Student: The target is monooxygenase YcnE from Clostridiaceae: MITIISNNIIQEQKQQTFLSIVKKMAEESRKEKGCISYTIHQNTQNSLHYCIIEQWEDENAISYHNNTEHFKTLVPQIRECRTEQKQINHFRIMNI

The starting antibody Fv, with heavy (HC) and light (LC) chains each numbered sequentially, is: VH: EVQLVESGGGVVQPGRSLRLSCAASGFTFSDYWMHWVRQAPGRGLEWVAVIRWNESQKHYVDSVKGRFTISRDNSKNTLYLQMNSLRAEDTAVYFCASERRRKPSYMKYWGQGTLVTVSS VL: DIQMTQSPSSLSASVGDRVTITCRASQSNVKEVNWYQQKPGKAPNLLIFAGGKLQSGVPSRFSGSGSGTEFTLTISSLQPEDFAAYYCLQGQSYPLTFGQGTRLEIK

Predicted structure:
């Protein structure tokens, strides 16, 4: 199981556009068999900062996701909403 | 010997409800995703719904969303389909099928099906 | 949704013939399909999984392959017990989708 955490700082005037796009991204991503969860979180101390937390079965699930029509269509639109490059990290769950 | 046995089919009027059951034996039920697949008379196979082995995910074909509920009881090795607001288009043989939790992903075991007829 | 377009819809063939059934995915992210055989009045049975592996008890005359968005089921020498309906399935994205089926009949 792989967790992806991405941090997005959004242009103030594009918040509603961003939320509409990520809602669709989350809905389509949850249809993928390899998607365990896909959630969007707003920083309680910075309303323009959104964290996307994704859980995937394995690397093959992420590879499948990156080749979907919704990824290819929506990722560029999400990019246009950001003020800066997203910060993204991949984690393995530690069963402790 | 692996067995999947569906029950609960019958003839009902449109707008009524039915609950299908699928009793499983001969394999570790809690290791399998469970599916419902239907086949209208003289037609092809249509996937209807799935439930994850630990119940954390459910998915449906759009035509049944909001009307059908898939569920399972791992302590009884039983899969269920609650079918509400039935329509004539829901008339079909309903099969339960099992898919191994680990790769590769495929429907390995099938039941013999139970017939649901929705007519006035 | 991912569409699976299966062809032909019906096929007449003789015992001993080589037959090919194709299934085309509407999206290129589909990497494999599963194949099922269904005899009249019976449940489907798994034939081919994981991009070409035979289910236990399936004769070696059955084979599956894929290239791009096209996937094929081949029966190298048709036997009397192979006259049935055949379905492909993509199992990678919900809703899961079957091809519309191919009825294989004796000539």
């Amino acid at each position: 199981m792989i967790t992806i955490i991405s941090n997005n700082i959004i242009q103030e005037q594009k918040q509603q556009t961003f939320l509409s796009i990520v809602k669709k991204m989350a809905e389509e991503s949850r249809k993928e068999k390899g998607c365990i969860s896909y959630t969007i979180h707003q920083n309680t101390q910075n309303s323009l900062h959104y964290c996307i937390i994704e859980q995937w079965e394995d690397e093959n699930a992420i590879s499948y996701h990156n080749n979907t029509e919704h990824f290819k269509t929506l990722v560029p639109q999400i990019r246009e909403c950001r003020t800066e490059q997203k910060q993204i990290n991949h984690f393995r769950i530690m069963n402790i | 010997e692996v067995q999947l046995v569906e029950s609960g089919g019958g003839v009902v009027q449109p707008g009524r409800s039915l609950r299908l059951s699928c009793a499983a034996s001969g394999f570790t039920f809690s290791d399998y995703w469970m599916h419902w697949v239907r086949q209208a008379p003289g037609r092809g196979l249509e996937w209807v719904a799935v439930i994850r082995w630990n119940e954390s995910q459910k998915h449906y074909v759009d035509s049944v969303k909001g009307r059908f509920t898939i569920s399972r009881d791992n302590s009884k090795n039983t899969l269920y389909l609650q079918m509400n607001s039935l329509r004539a288009e829901d008339t079909a043989v309903y099969f339960c099928a099992s898919e191994r939790r680990r790769k590769p992903s495929y429907m390995k075991y099938w039941g013999q099906g139970t017939l649901v007829t929705v007519s006035s | 949704d991912i569409q699976m377009t299966q062809s032909p819809s019906s096929l007449s063939a003789s015992v001993g013939d080589r037959v090919t059934i194709t299934c085309r995915a509407s999206q290129s992210n589909v990497k494999e399909v599963n194949w099922y055989q269904q005899k009249p009045g019976k449940a489907p049975n798994l034939l081919i999984f994981a991009g070409g592996k035979l289910q236990s008890g399936v004769p070696s005359r059955f084979s599956g392959s894929g290239s791009g968005t096209e996937f094929t089921l081949t029966i190298s020498s048709l036997q009397p017990e192979d006259f049935a309906a055949y379905y492909c399935l993509q199992g990678q994205s919900y809703p899961l989708t079957f091809g519309q089926g191919t009825r294989l009949e004796i000539k």

Tutor: Every binding outcome here is computed from the interface of a predicted structure, so neither structures nor outcomes are measured.

Student: What happens with HC E99→W, LC Q92→F and LC Y94→D together?

Tutor: Predicted binding is greatly reduced. In the starting design, HC E99 in CDR-H3 forms a salt bridge with target K33, while LC Q92 and Y94 in CDR-L3 make backbone hydrogen bonds with target K33 and K31, respectively. The variant cannot be placed reliably, and no single mutation can be blamed.

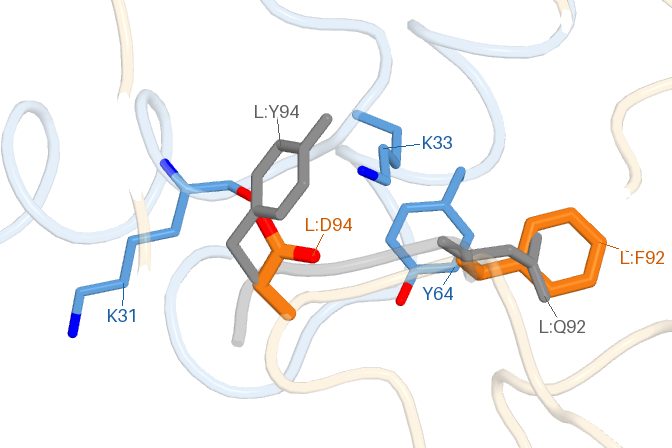
LC Q92→F and Y94→D are shown with target K31, K33 and Y64, with old side chains gray, new ones orange and target residues blue. Dashes in these pictures mark polar contacts in a single prediction; the text follows the consensus of the predictions, so the two can differ.

Student: What about HC W53→E, LC E32→R and LC G51→A on the starting design?

Tutor: This variant ranks better and becomes the current lead. In CDR-L1, LC E32 has no stable contact, whereas arginine forms a salt bridge with target E57. The other two positions make no lasting contact before or after. The binder also shifts: HC R52 gains hydrogen bonds to the backbone of target K33 and C35, and HC Q57 to that of target I36, while LC Q27 and N29 lose contacts. The new charge pair plausibly helps, but its share is not isolated.

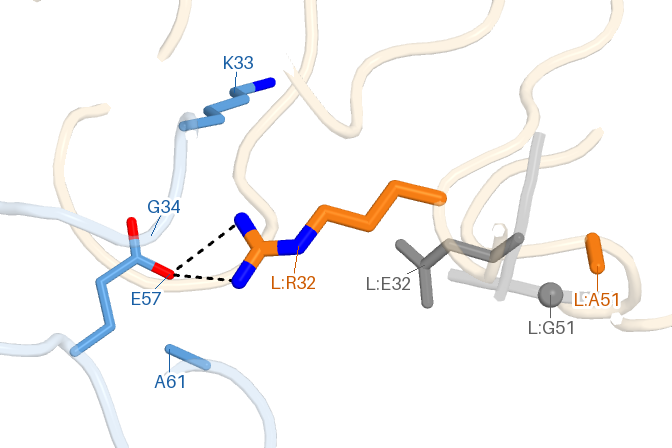
LC E32→R and G51→A appear with target K33, G34, E57 and A61, with the old binder overlaid on the new pose.

Student: How does HC P104→L fare in CDR-H3?

Tutor: It is expected to hurt binding. Neither residue holds a target contact, but neighboring HC K103 loses its salt bridge with target D58. Proline's rigidity may keep that lysine in position.

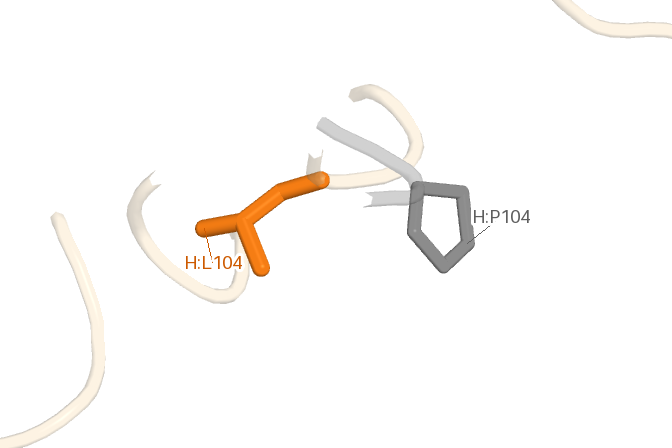
HC P104→L is shown with no target residue close enough to draw.

Student: And next door, HC S105→G?

Tutor: That ranks far worse. The serine only grazes target K33, yet with glycine the binder has no reliable placement. So light a contact hardly explains this, though glycine may make the loop too flexible.

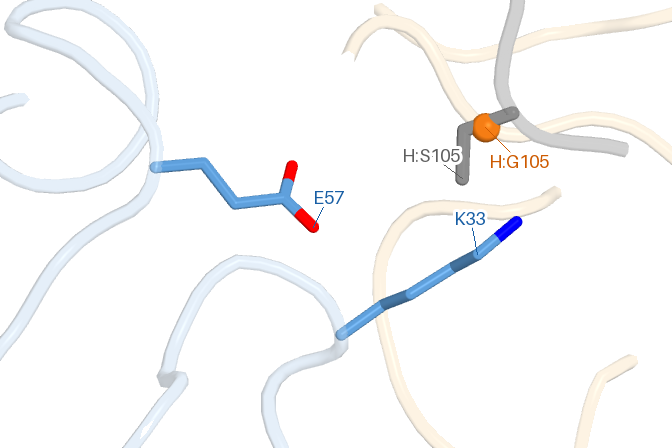
HC S105→G is shown with target K33 and E57.

Student: What does LC R32→Y do?

Tutor: It is predicted to diminish binding. The salt bridge with target E57 gives way to faint contact with target D58 and N60. A neutral ring probably suits this acidic patch less than a positive charge does.

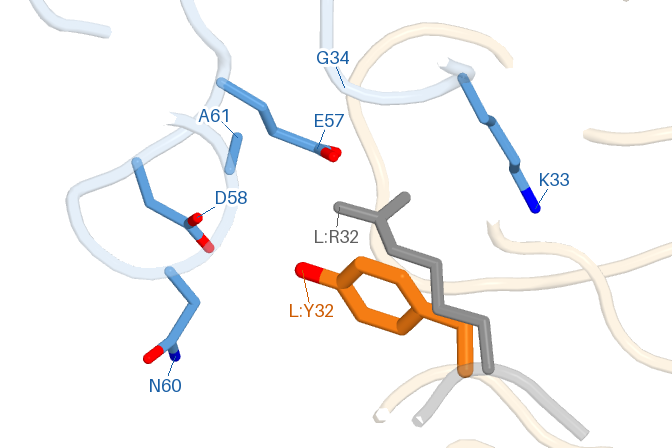
LC R32→Y appears with target residues including E57, D58 and N60.

Student: What about LC S93→M in CDR-L3?

Tutor: Predicted binding is improved, and the mutation joins the current lead. Serine only brushes target K31, E32, K33 and Y64, whereas methionine nestles against K31, E32 and Y64. Its long, flexible side chain probably fills space between the aromatic ring and the nonpolar stems of the charged residues.

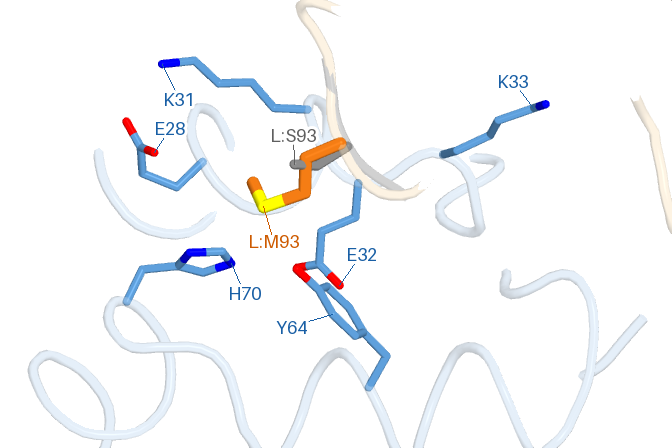
LC S93→M is shown with target residues including K31, E32 and Y64.

Student: And LC L96→E in the same loop?

Tutor: It is predicted to boost binding and is carried forward. Leucine has no stable target contact, but glutamate forms a salt bridge with target K33. Together with HC E99, it gives that lysine an acidic partner from each chain.

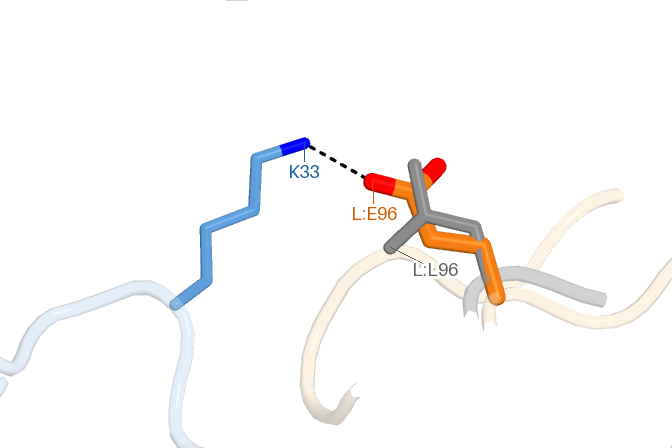
LC L96→E is shown with target K33.

Student: What comes of combining LC Q27→I, Y94→S and E96→H?

Tutor: The variant ranks far worse than the current lead. LC position 27 still grazes target Y64, and LC position 94 keeps its backbone bond and packing with target K31. Histidine, however, loses the salt bridge with target K33, and LC R32 now sits near that like charge. New hydrogen bonds from HC R52 and S105 do not compensate. Losing the acid is the likeliest cause, though the mutations are not separated.

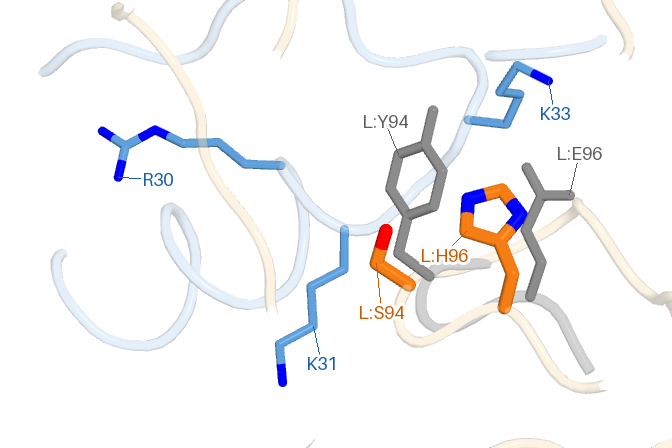
LC Y94→S and E96→H appear with target R30, K31 and K33.

Student: How about HC H59→D in CDR-H2?

Tutor: Predicted binding is reduced. Histidine hydrogen-bonds to the backbone of target R30 and rests against target K31, while aspartate, shorter and unable to donate that bond, only skims K31. HC R52 also trades its bond to the target backbone at K33 for one at R30.

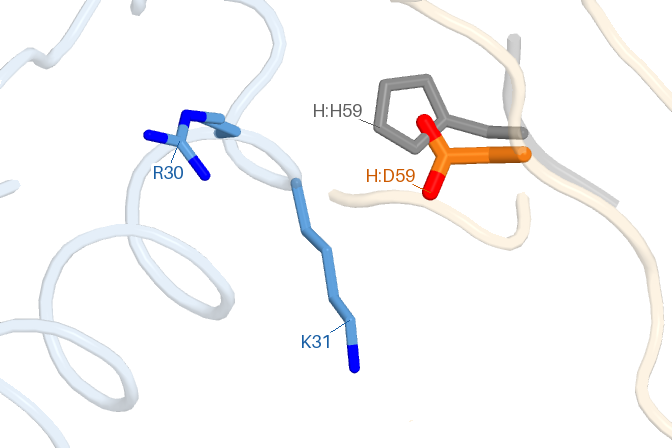
HC H59→D is shown with target R30 and K31.

Student: What happens with LC Q92→I?

Tutor: It ranks worse. Both residues make the backbone bond with target K33 and lie against target Y64, so the contacts do not explain the drop.

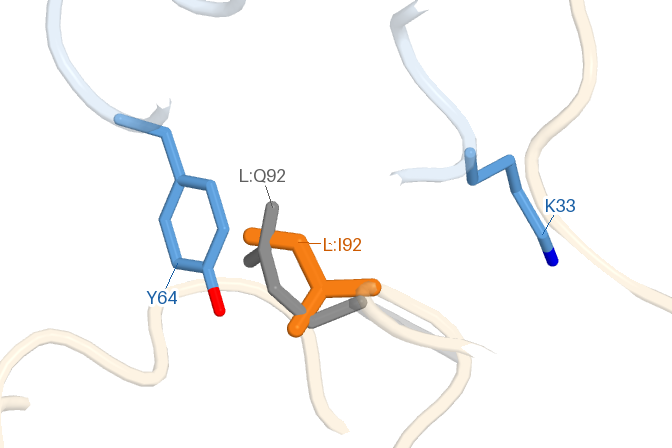
LC Q92→I appears with target K33 and Y64.

Student: And LC R32→W?

Tutor: This is expected to hurt binding. In the current lead, arginine leans on target K33 and pairs with target E57, whereas tryptophan holds no stable contact. As with tyrosine, aromatic bulk seems a poor substitute for a flexible, charged side chain.

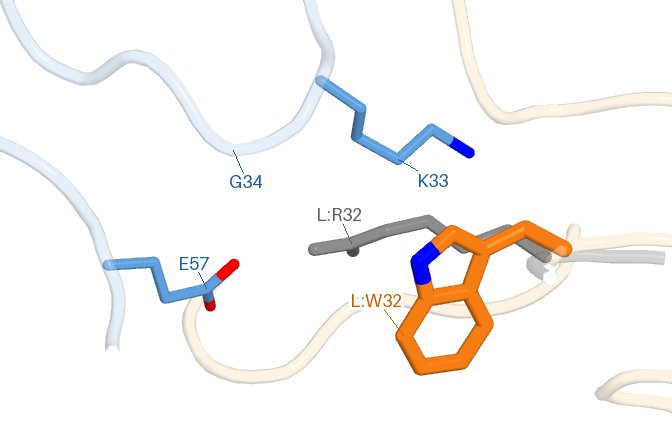
LC R32→W is shown with target K33, G34 and E57.

Student: What does LC N29→T do in CDR-L1?

Tutor: Predicted binding is essentially unchanged, so the current lead keeps asparagine. Threonine gives up the packing against target Y64, but LC V30 takes it over and the LC S28 backbone hydrogen-bonds to that tyrosine. HC S105 also gains a bond to target K33. These gains may offset the loss.

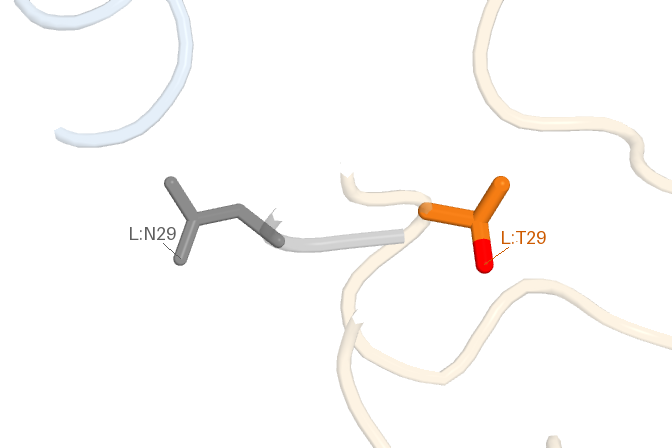
LC N29→T appears with the old binder overlaid on the new pose and no target residue close enough to draw.

Student: How does LC G91→R fare in CDR-L3?

Tutor: It is predicted to diminish binding. Glycine makes only glancing contact with target K33, and arginine brings a positive charge close to that lysine, where repulsion is likely.

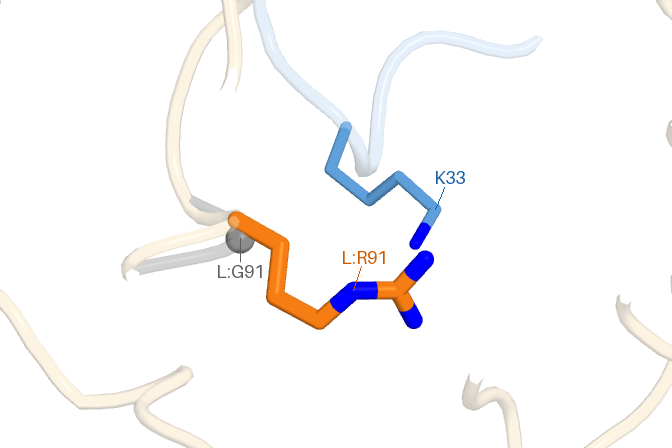
LC G91→R is shown with target K33.

Student: And LC Q92→R?

Tutor: That variant ranks worse. It keeps the backbone bond with target K33 and the contact with target Y64, and adds a hydrogen bond to target N60, but LC R32 no longer rests against K33. Since isoleucine also preserves the main contacts yet ranks worse, glutamine may fit in a way the contacts do not capture.

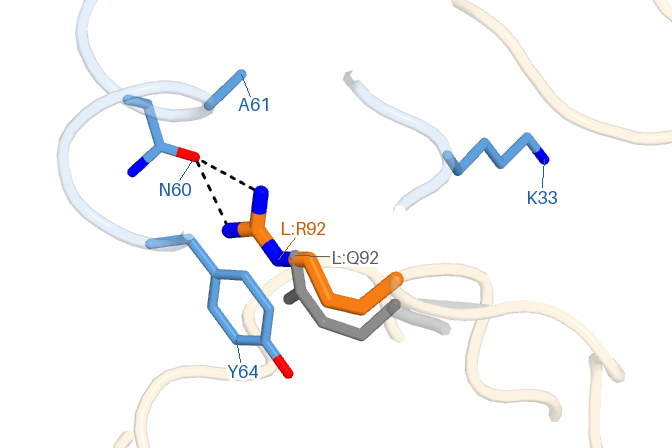
LC Q92→R appears with target K33, N60, A61 and Y64.

Student: What about HC K103→D with LC N29→D and LC R32→L?

Tutor: Predicted binding is reduced. HC position 103 loses its salt bridge with target D58, and LC position 32 loses its own with target E57, leaving leucine just brushing target K33. LC position 29 goes from packing against target Y64 to skimming it and N67. Removing positive charges opposite the acidic patch probably matters, but the individual effects are unknown.

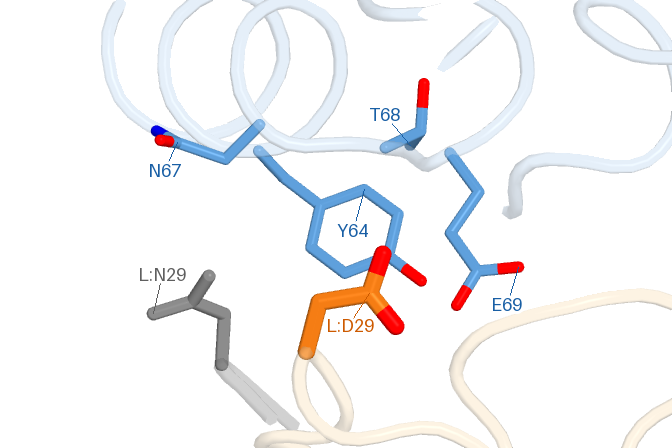
LC N29→D is shown with target Y64, N67, T68 and E69.

Student: What happens with HC R52→L in CDR-H2?

Tutor: It is expected to hurt binding. Arginine hydrogen-bonds to the backbone of target K33 and C35. Leucine is shorter, has no side-chain donors and makes no lasting contact.

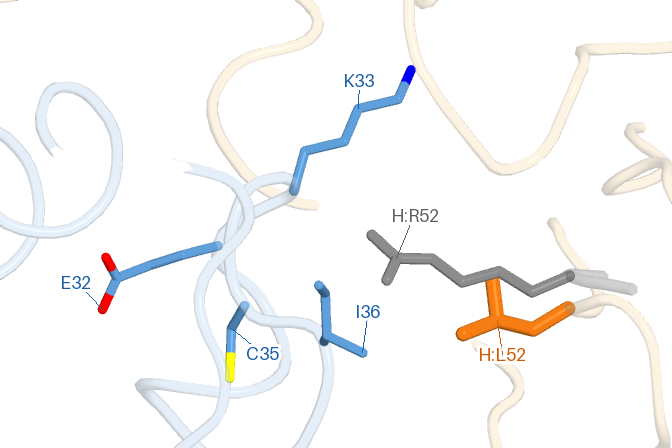
HC R52→L appears with target E32, K33, C35 and I36.

Student: And LC M93→F?

Tutor: Predicted binding is sharply reduced. Methionine fits against target K31, E32 and Y64, while phenylalanine keeps only E32, and LC R32 ends up near the like charge of target K33. With serine apparently too small and phenylalanine perhaps too wide and rigid, this spot seems to select for shape.

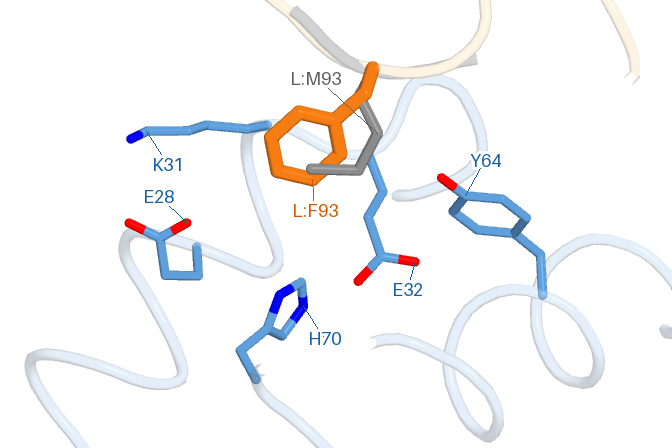
LC M93→F is shown with target residues including K31, E32 and Y64.

Student: Which design ranks best overall?

Tutor: The one carrying HC W53→E with LC E32→R, G51→A, S93→M and L96→E. It ranks far better than the start, and its interface is predicted with confidence. Its sequence is: VH: EVQLVESGGGVVQPGRSLRLSCAASGFTFSDYWMHWVRQAPGRGLEWVAVIRENESQKHYVDSVKGRFTISRDNSKNTLYLQMNSLRAEDTAVYFCASERRRKPSYMKYWGQGTLVTVSS VL: DIQMTQSPSSLSASVGDRVTITCRASQSNVKRVNWYQQKPGKAPNLLIFAAGKLQSGVPSRFSGSGSGTEFTLTISSLQPEDFAAYYCLQGQMYPETFGQGTRLEIK

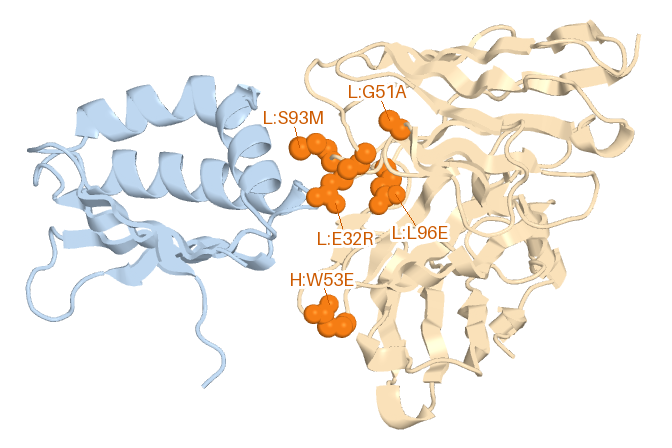
The whole final complex is shown with the target pale blue, the binder pale orange and side chains that differ from the start as orange spheres.

Student: So what does this target want from a binder?

Tutor: The predictions favor surrounding the target's loop residue K33, with acids at HC 99 and LC 96 and with HC W33 alongside. They also favor long, positive side chains, LC R32 and HC K103, opposite target E57 and D58. The target backbone between R30 and I36 takes hydrogen bonds from HC R52, Q57 and H59, and from the backbone of LC Q92 and Y94. Beside target K31, E32 and Y64, a flexible, nonpolar methionine at LC 93 is preferred.

They disfavor aromatic rings at LC 32 or 93, arginine at LC 91, leucine at HC 52 and aspartate at HC 59. They also favor keeping HC P104, HC S105 and LC Q92, where the replacements rank worse for reasons their direct contacts do not fully reveal.